Mutating a nanobody against Nodulation protein D 1

The nanobody covers a patch of Nodulation protein D 1 from Polyangia made up of an arginine-rich loop, the short helix that follows it, and a few nearby loop and strand residues.

Target sequence: MTRARALWFPIRWGILRTPLNRGHFVCLFDPRHVRLGARPSKRTYLAQEHVIVSYNGDLRGTVEDRLGVERRVRCSVASFSAIGAIVDGSQLVATLPDVFAAQLVRQRPHLRSAPFPFAHPAGGMDLLWPAALDGDDACAFVRAAIIDIAKQRSSV

Starting nanobody: QVQLVESGGGLVQAGGSLRLSCAASGRTSSLLAVGWFRQAQGKEREFVATIAVRSGVTYYTNSVKGRFTISRDDATNTVYLQMNSLKPEDTAIYYCAAELSGTDSDDFTAKTYQYWGQGTQVTVSS

Residues are numbered sequentially along each chain, not by an antibody scheme. The nanobody's CDR3 lies along the target's loop and helix from R35 to T44, while CDR1 and CDR2 meet the helix around target A47. Every structure and effect described here is computed by a prediction model, and none is measured. Each variant is compared with the template, the best design up to that point, and all mutations are in the nanobody.

1. What does S101Q do in CDR3? Predicted affinity rises. The serine hydrogen-bonds to the backbone of target R35, whereas the longer glutamine only brushes R35 and target Q48. An amide can reach polar partners that a serine cannot, but these light contacts do not explain the gain. This variant becomes the template.

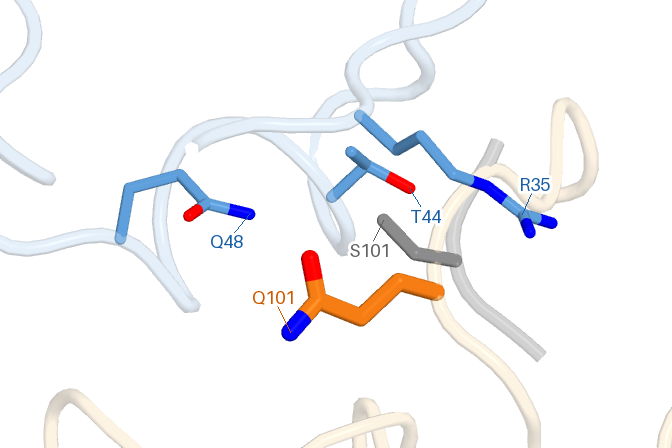
S101Q near target R35, T44 and Q48, with the old side chain in gray, the new one in orange and target residues in blue. These views use one predicted model apiece and draw its polar contacts as dashes; the description keeps to bonds found in a majority of the models.

2. How does the CDR3 pair D104E+F108L fare? Computed binding goes up. D104 only grazes target R39 and S41, but glutamate, one carbon longer, hydrogen-bonds to the backbone of target A38 and R39 and rests against R39. Leucine lies against target R43 as phenylalanine did, and nanobody Y59 now joins it there. The extra reach at 104 is a plausible cause, though the mutations are not separated here. Both are carried forward.

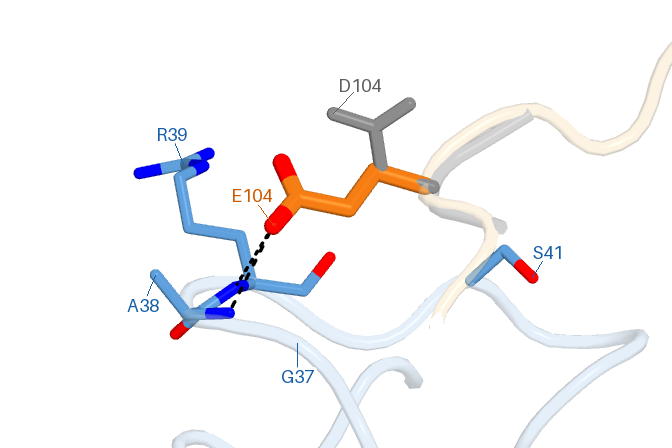
D104E beside target G37, A38, R39 and S41.

3. What follows from A33S in CDR1, V57I in CDR2 and T103S+E104T in CDR3, made together? Predicted affinity is about the same. The short threonine gives up the glutamate's bonds to the target loop, while the larger I57 settles against target L46. S33 stays at the edge of target R43, and S103 keeps its backbone bonds to target S41 and T44. The backbone of nanobody S105 gains bonds to S41 and R43, and that of D106 to R43. Gains and losses may cancel, and the template is unchanged.

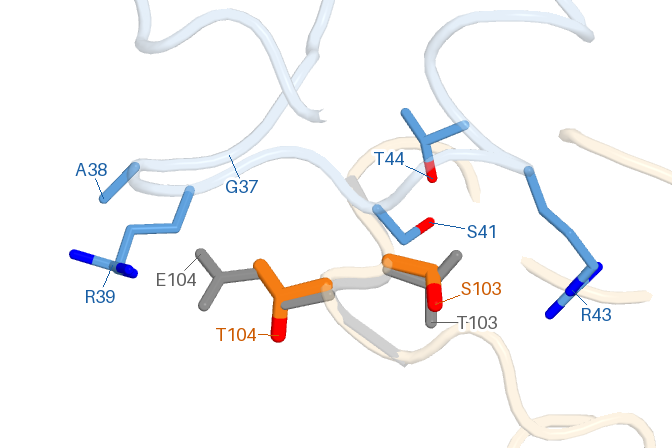
T103S and E104T with target G37 to R39, S41, R43 and T44.

4. What is the effect of T50I+D106E? The variant is strongly disfavored by the calculation, and no reliable pose emerges. In the template, T50 of CDR2 is only just in contact with target R43, while D106 of CDR3 lies against target K42 and hydrogen-bonds to the backbone of K42 and R43. Glutamate keeps the charge but may overshoot those backbone groups. The bulkier isoleucine could also be responsible.

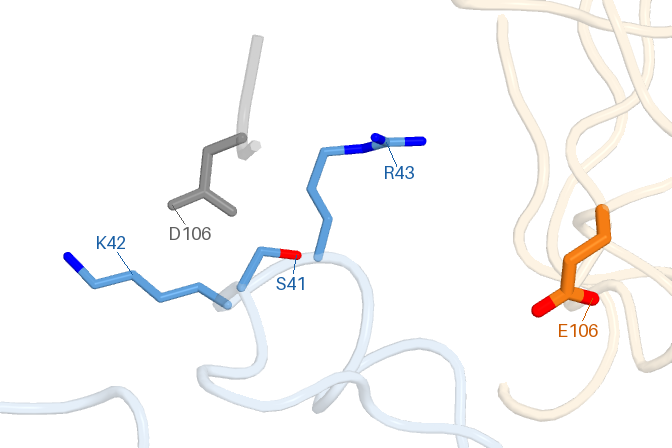
D106E, laid onto the template's pose, beside target S41, K42 and R43.

5. What happens with R54G+Y59W in CDR2 plus L100R+L108I in CDR3? Computed binding goes down sharply. R54 bonds to the backbone of target H33 and leans on target Q91, and glycine has no side chain to do either. W59 and I108 still meet target R43, with W59 also reaching target A47. R100 places a positive charge near target R35, which it hardly touches. Nanobody Q101 and G102 lose the backbone bonds they make to R35 in the template, and L32 leaves target T44. The damage thus spans all three CDRs and cannot be assigned to one mutation.

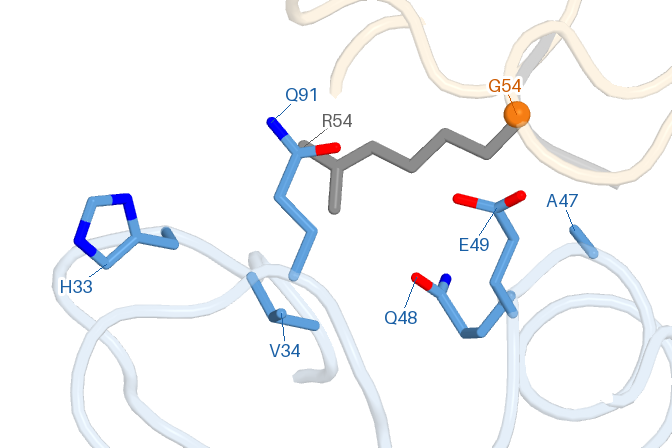
R54G with target H33, V34, A47, Q48, E49 and Q91.

6. How does D107N in CDR3 do by itself? It is predicted to bind much worse, and the model cannot place it with confidence. D107 makes only glancing contact with target R43 in the template, so the contacts do not account for the drop. Asparagine has nearly the same shape but no charge, which might weaken attraction to this basic surface.

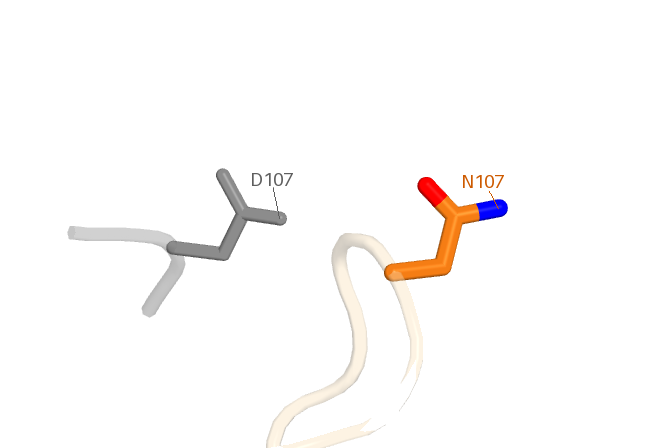
D107N, laid onto the template's pose, with no target residue close enough to be drawn.

7. Where does L32R+S55G+G102V+D106L lead? Predicted affinity falls steeply, leaving no dependable pose. All four positions touch the target in the template. L32 of CDR1 sits against target T44 and A47, and S55 of CDR2 bonds to the backbone of target L46 and A47. G102 pairs backbone to backbone with target R35, where a branched valine may not fit. Leucine at 106 cannot make the aspartate's side-chain hydrogen bonds. Any of these changes could be costly.

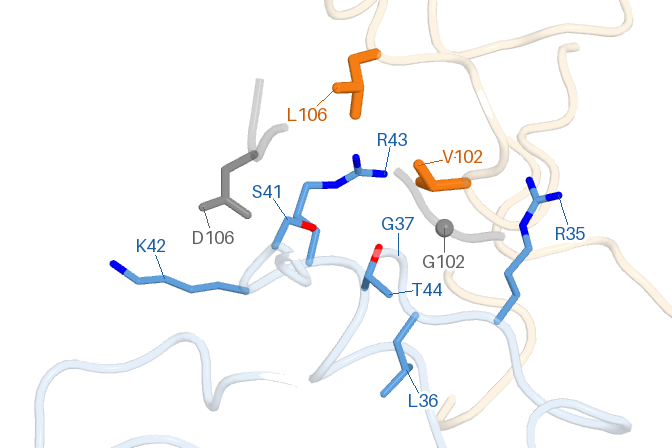
D106L and G102V, laid onto the template's pose, with target R35 to G37 and S41 to T44.

8. What does the model make of T50S+S55R+L100N+G102R? The calculation strongly disfavors it and finds no convincing complex. T50 and L100 have only marginal contacts, with target R43 and R35 respectively. S55, however, nestles against target A47 and R72, and G102 bonds to R35. Arginines at these two small positions probably bring both crowding and charge repulsion, although neither is tested alone.

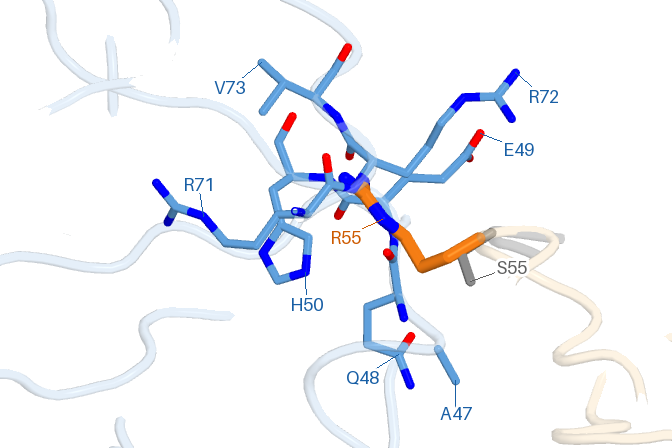
S55R, laid onto the template's pose, near target A47, Q48, E49 and R72.

9. What does S105H change in CDR3? Predicted affinity is much lower. The serine lightly touches target S41 and R43, and the histidine keeps only a faint contact with R43. Over in CDR1, L32 loses its contact with target T44. The ring may shift how the nanobody sits, but the local contacts say little about why the loss is so large.

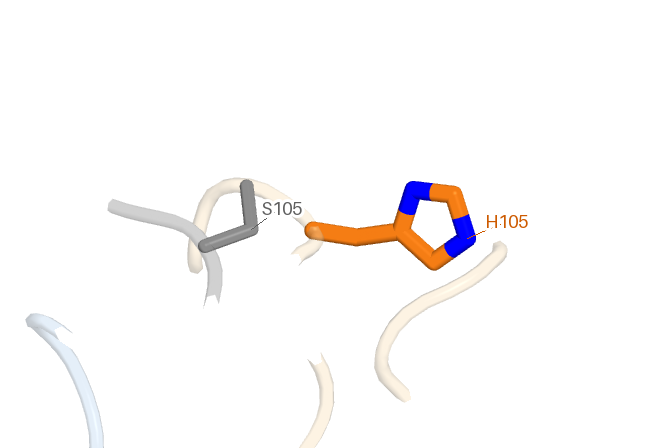
S105H, with the template laid onto the variant's pose and no target residue close enough to be drawn.

10. How does V53S in CDR2 compare? Computed binding is essentially unchanged. Neither valine nor serine makes lasting contact with the target, which probably explains why a polar side chain can replace a hydrophobic one here. The template keeps its valine.

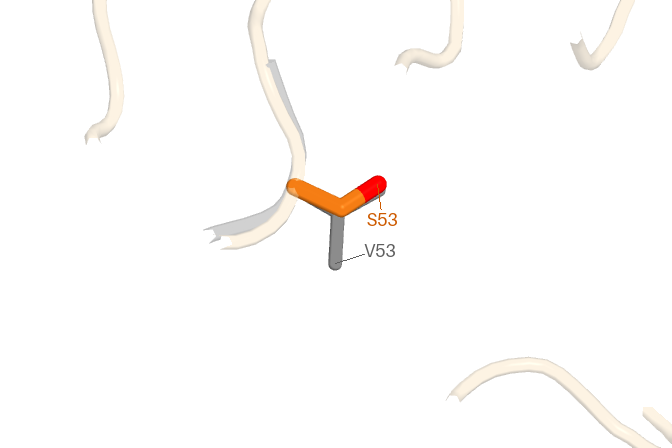
V53S, with no target residue close enough to be drawn.

11. What comes of E104D+D107N? This variant is predicted to bind worse. The shorter aspartate bonds to target T44 instead of the backbone of target A38 and R39, and N107 skims target R43 as D107 did. Nanobody L32 loses its contact with T44, and Q101 its backbone bond to target R35. The result fits a benefit from glutamate's length, but the drop is milder than with D107N alone, so E104D cannot simply be blamed.

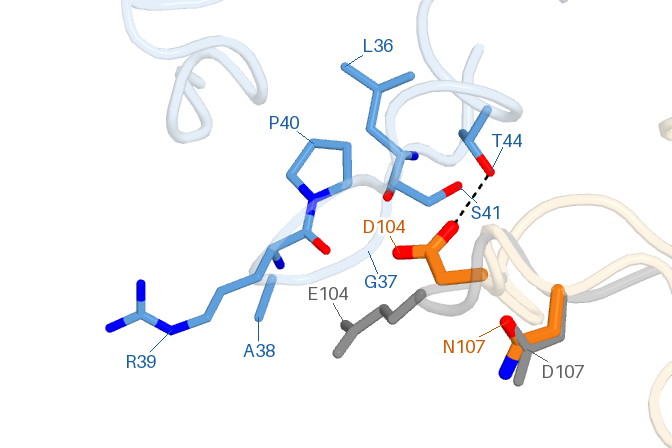
E104D and D107N, with the target stretch from L36 to S41 and T44.

12. What is predicted for A33Y+R54H+G102A+L108Y? Computed binding goes down a long way, and the pose is uncertain. Nanobody A33 and L108 both border target R43, and two tyrosines might crowd it. Histidine probably lacks the reach of R54 toward target H33 and Q91, and even alanine could disturb the backbone pairing of G102 with target R35. Their separate effects are unknown.

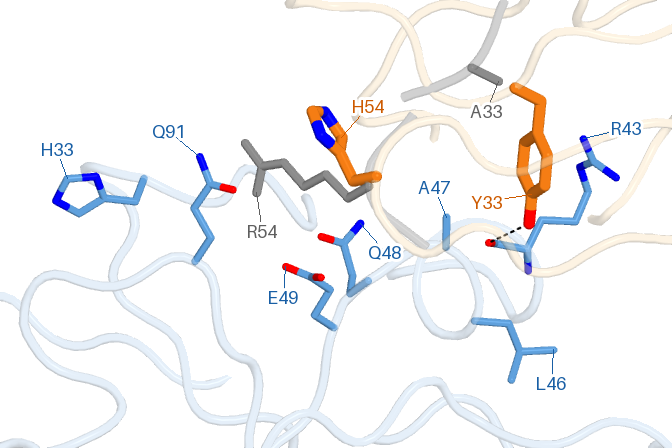
R54H and A33Y with target H33, R43, L46 to E49 and Q91.

13. How does the nanobody respond to L32K+R54P? Predicted affinity falls heavily, with no trustworthy pose. Lysine puts a charge where leucine makes nonpolar contact with target T44 and A47. Proline cannot reproduce the arginine's bond to the backbone of target H33, and it may also bend CDR2 beside the closely bonded S55. Either could explain the result.

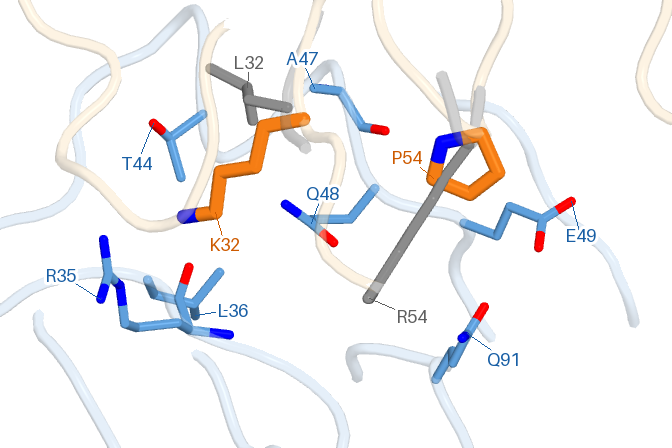
L32K and R54P, laid onto the template's pose, near target R35, T44, A47 and Q91.

14. What about L100N+D106F in CDR3? The pair is strongly disfavored by the calculation, which settles on no clear pose. L100 scarcely meets target R35, though it may help shape its own loop. Phenylalanine removes both the charge of D106 and its bonds to the backbone of target K42 and R43. That seems the likelier cause, but it is not isolated.

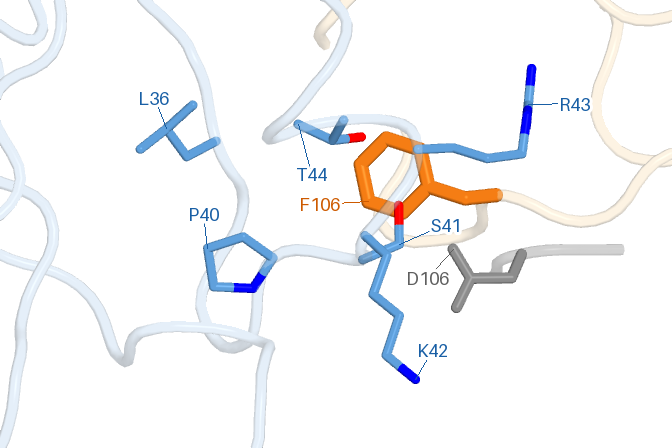
D106F, laid onto the template's pose, with target L36 and P40 to T44.

15. What results from A33S+T103S+D107N+K111E? Predicted affinity is higher. S33 remains at the fringe of target R43, and S103 keeps the threonine's backbone bonds to target S41 and T44. The backbones of nanobody S105, D106 and N107 now all bond to R43. Those at 105 and 106 also appear in variant 3, which shares A33S and T103S. Position 111 of CDR3 has no stable target contact before or after, but its switch to a negative charge may make up for the one lost with D107N. No single mutation can be credited, and all four enter the template.

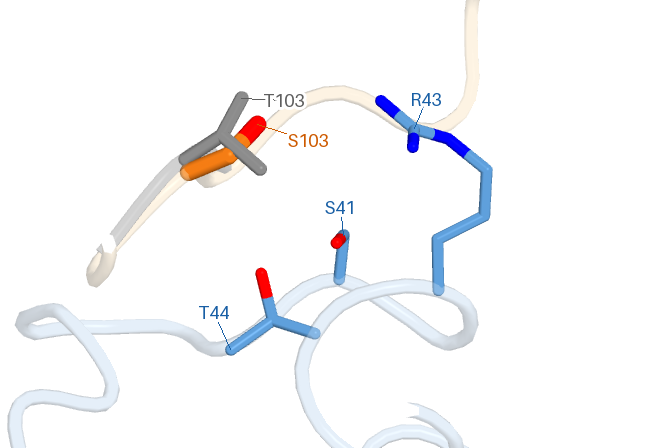
T103S beside target S41, R43 and T44.

16. How does S55D+S103K turn out? It is predicted to bind far worse, with no well-defined pose. Aspartate might seem suited to the neighboring target R72, but it may fit poorly where the hydroxyl of S55 bonds to the backbone of target L46 and A47. Lysine adds length and positive charge where S103 lies close to target S41 and T44. Either change may break a snug fit.

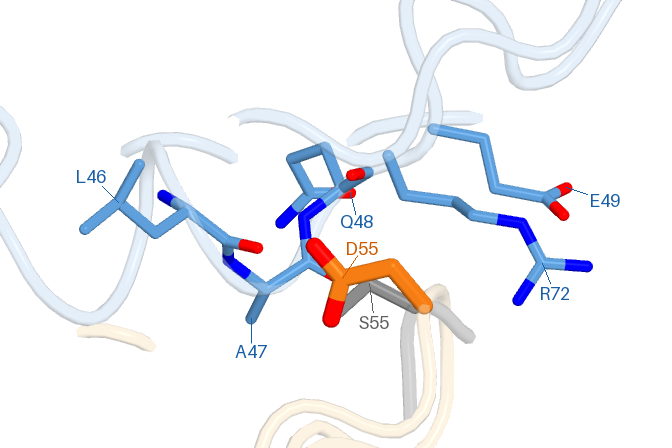
S55D, laid onto the template's pose, near target L46 to E49 and R72.

17. What does L32V+E99D+Q101I+S105L do? Predicted affinity is far lower, and the model gives no firm placement. Valine shortens the side chain resting on target T44 and A47, and aspartate may fall short of the salt bridge from E99 to target R43. Isoleucine cannot form the hydrogen bond that Q101 makes to target Q48 in this template. Leucine adds bulk where the backbone of S105 bonds to R43. The loss cannot be divided among them.

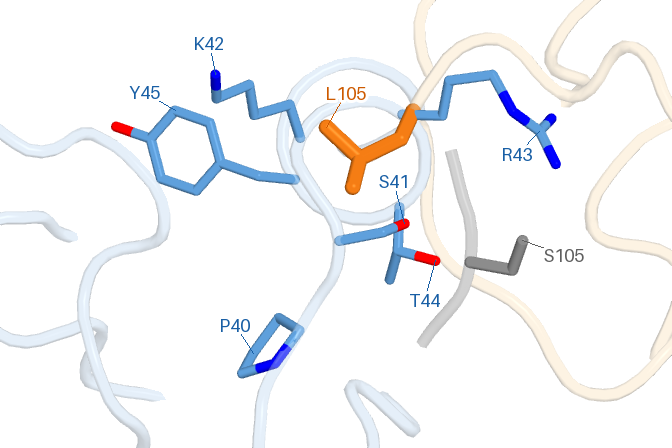
S105L, laid onto the template's pose, with target P40 to Y45.

The best design overall is variant 15, which carries A33S+S101Q+T103S+D104E+S105 unchanged in between, and D107N+F108L+K111E. It is predicted to bind far better than the starting nanobody, with a confidently modelled interface.

Final nanobody: QVQLVESGGGLVQAGGSLRLSCAASGRTSSLLSVGWFRQAQGKEREFVATIAVRSGVTYYTNSVKGRFTISRDDATNTVYLQMNSLKPEDTAIYYCAAELQGSESDNLTAETYQYWGQGTQVTVSS

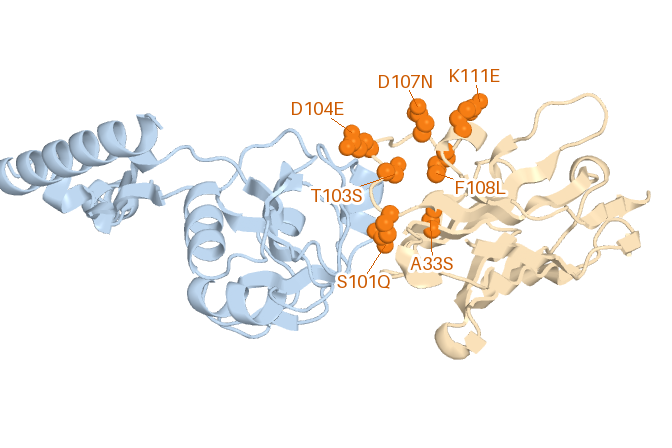
The final complex, with the target in pale blue, the nanobody in pale orange and side chains that differ from the start as orange spheres.

The predictions favor a binder that surrounds target R43 and hydrogen-bonds to the target's exposed backbone. Around R43, nanobody E99 supplies a salt bridge, Y59 and L108 provide packing, and the backbone from 105 to 107 adds hydrogen bonds. Along the neighboring stretch, the favored residues are glutamine at 101, glycine at 102, a small hydroxyl side chain at 103, glutamate at 104, serine at 105 and aspartate at 106. Near the other end of the helix, the models favor hydrophobic L32 and small A52 against target A47, S55 for backbone bonding, and the long R54 to reach target H33 and Q91. Position 53 tolerates serine as well as valine.

The calculations argue against bulk at 55, 102 and 105, added positive charge at the interface, and replacement of L32, R54 or D106, although most of that evidence comes from combined mutations. They also show that context matters, since D107N is strongly disfavored alone yet is part of the design with the highest predicted affinity.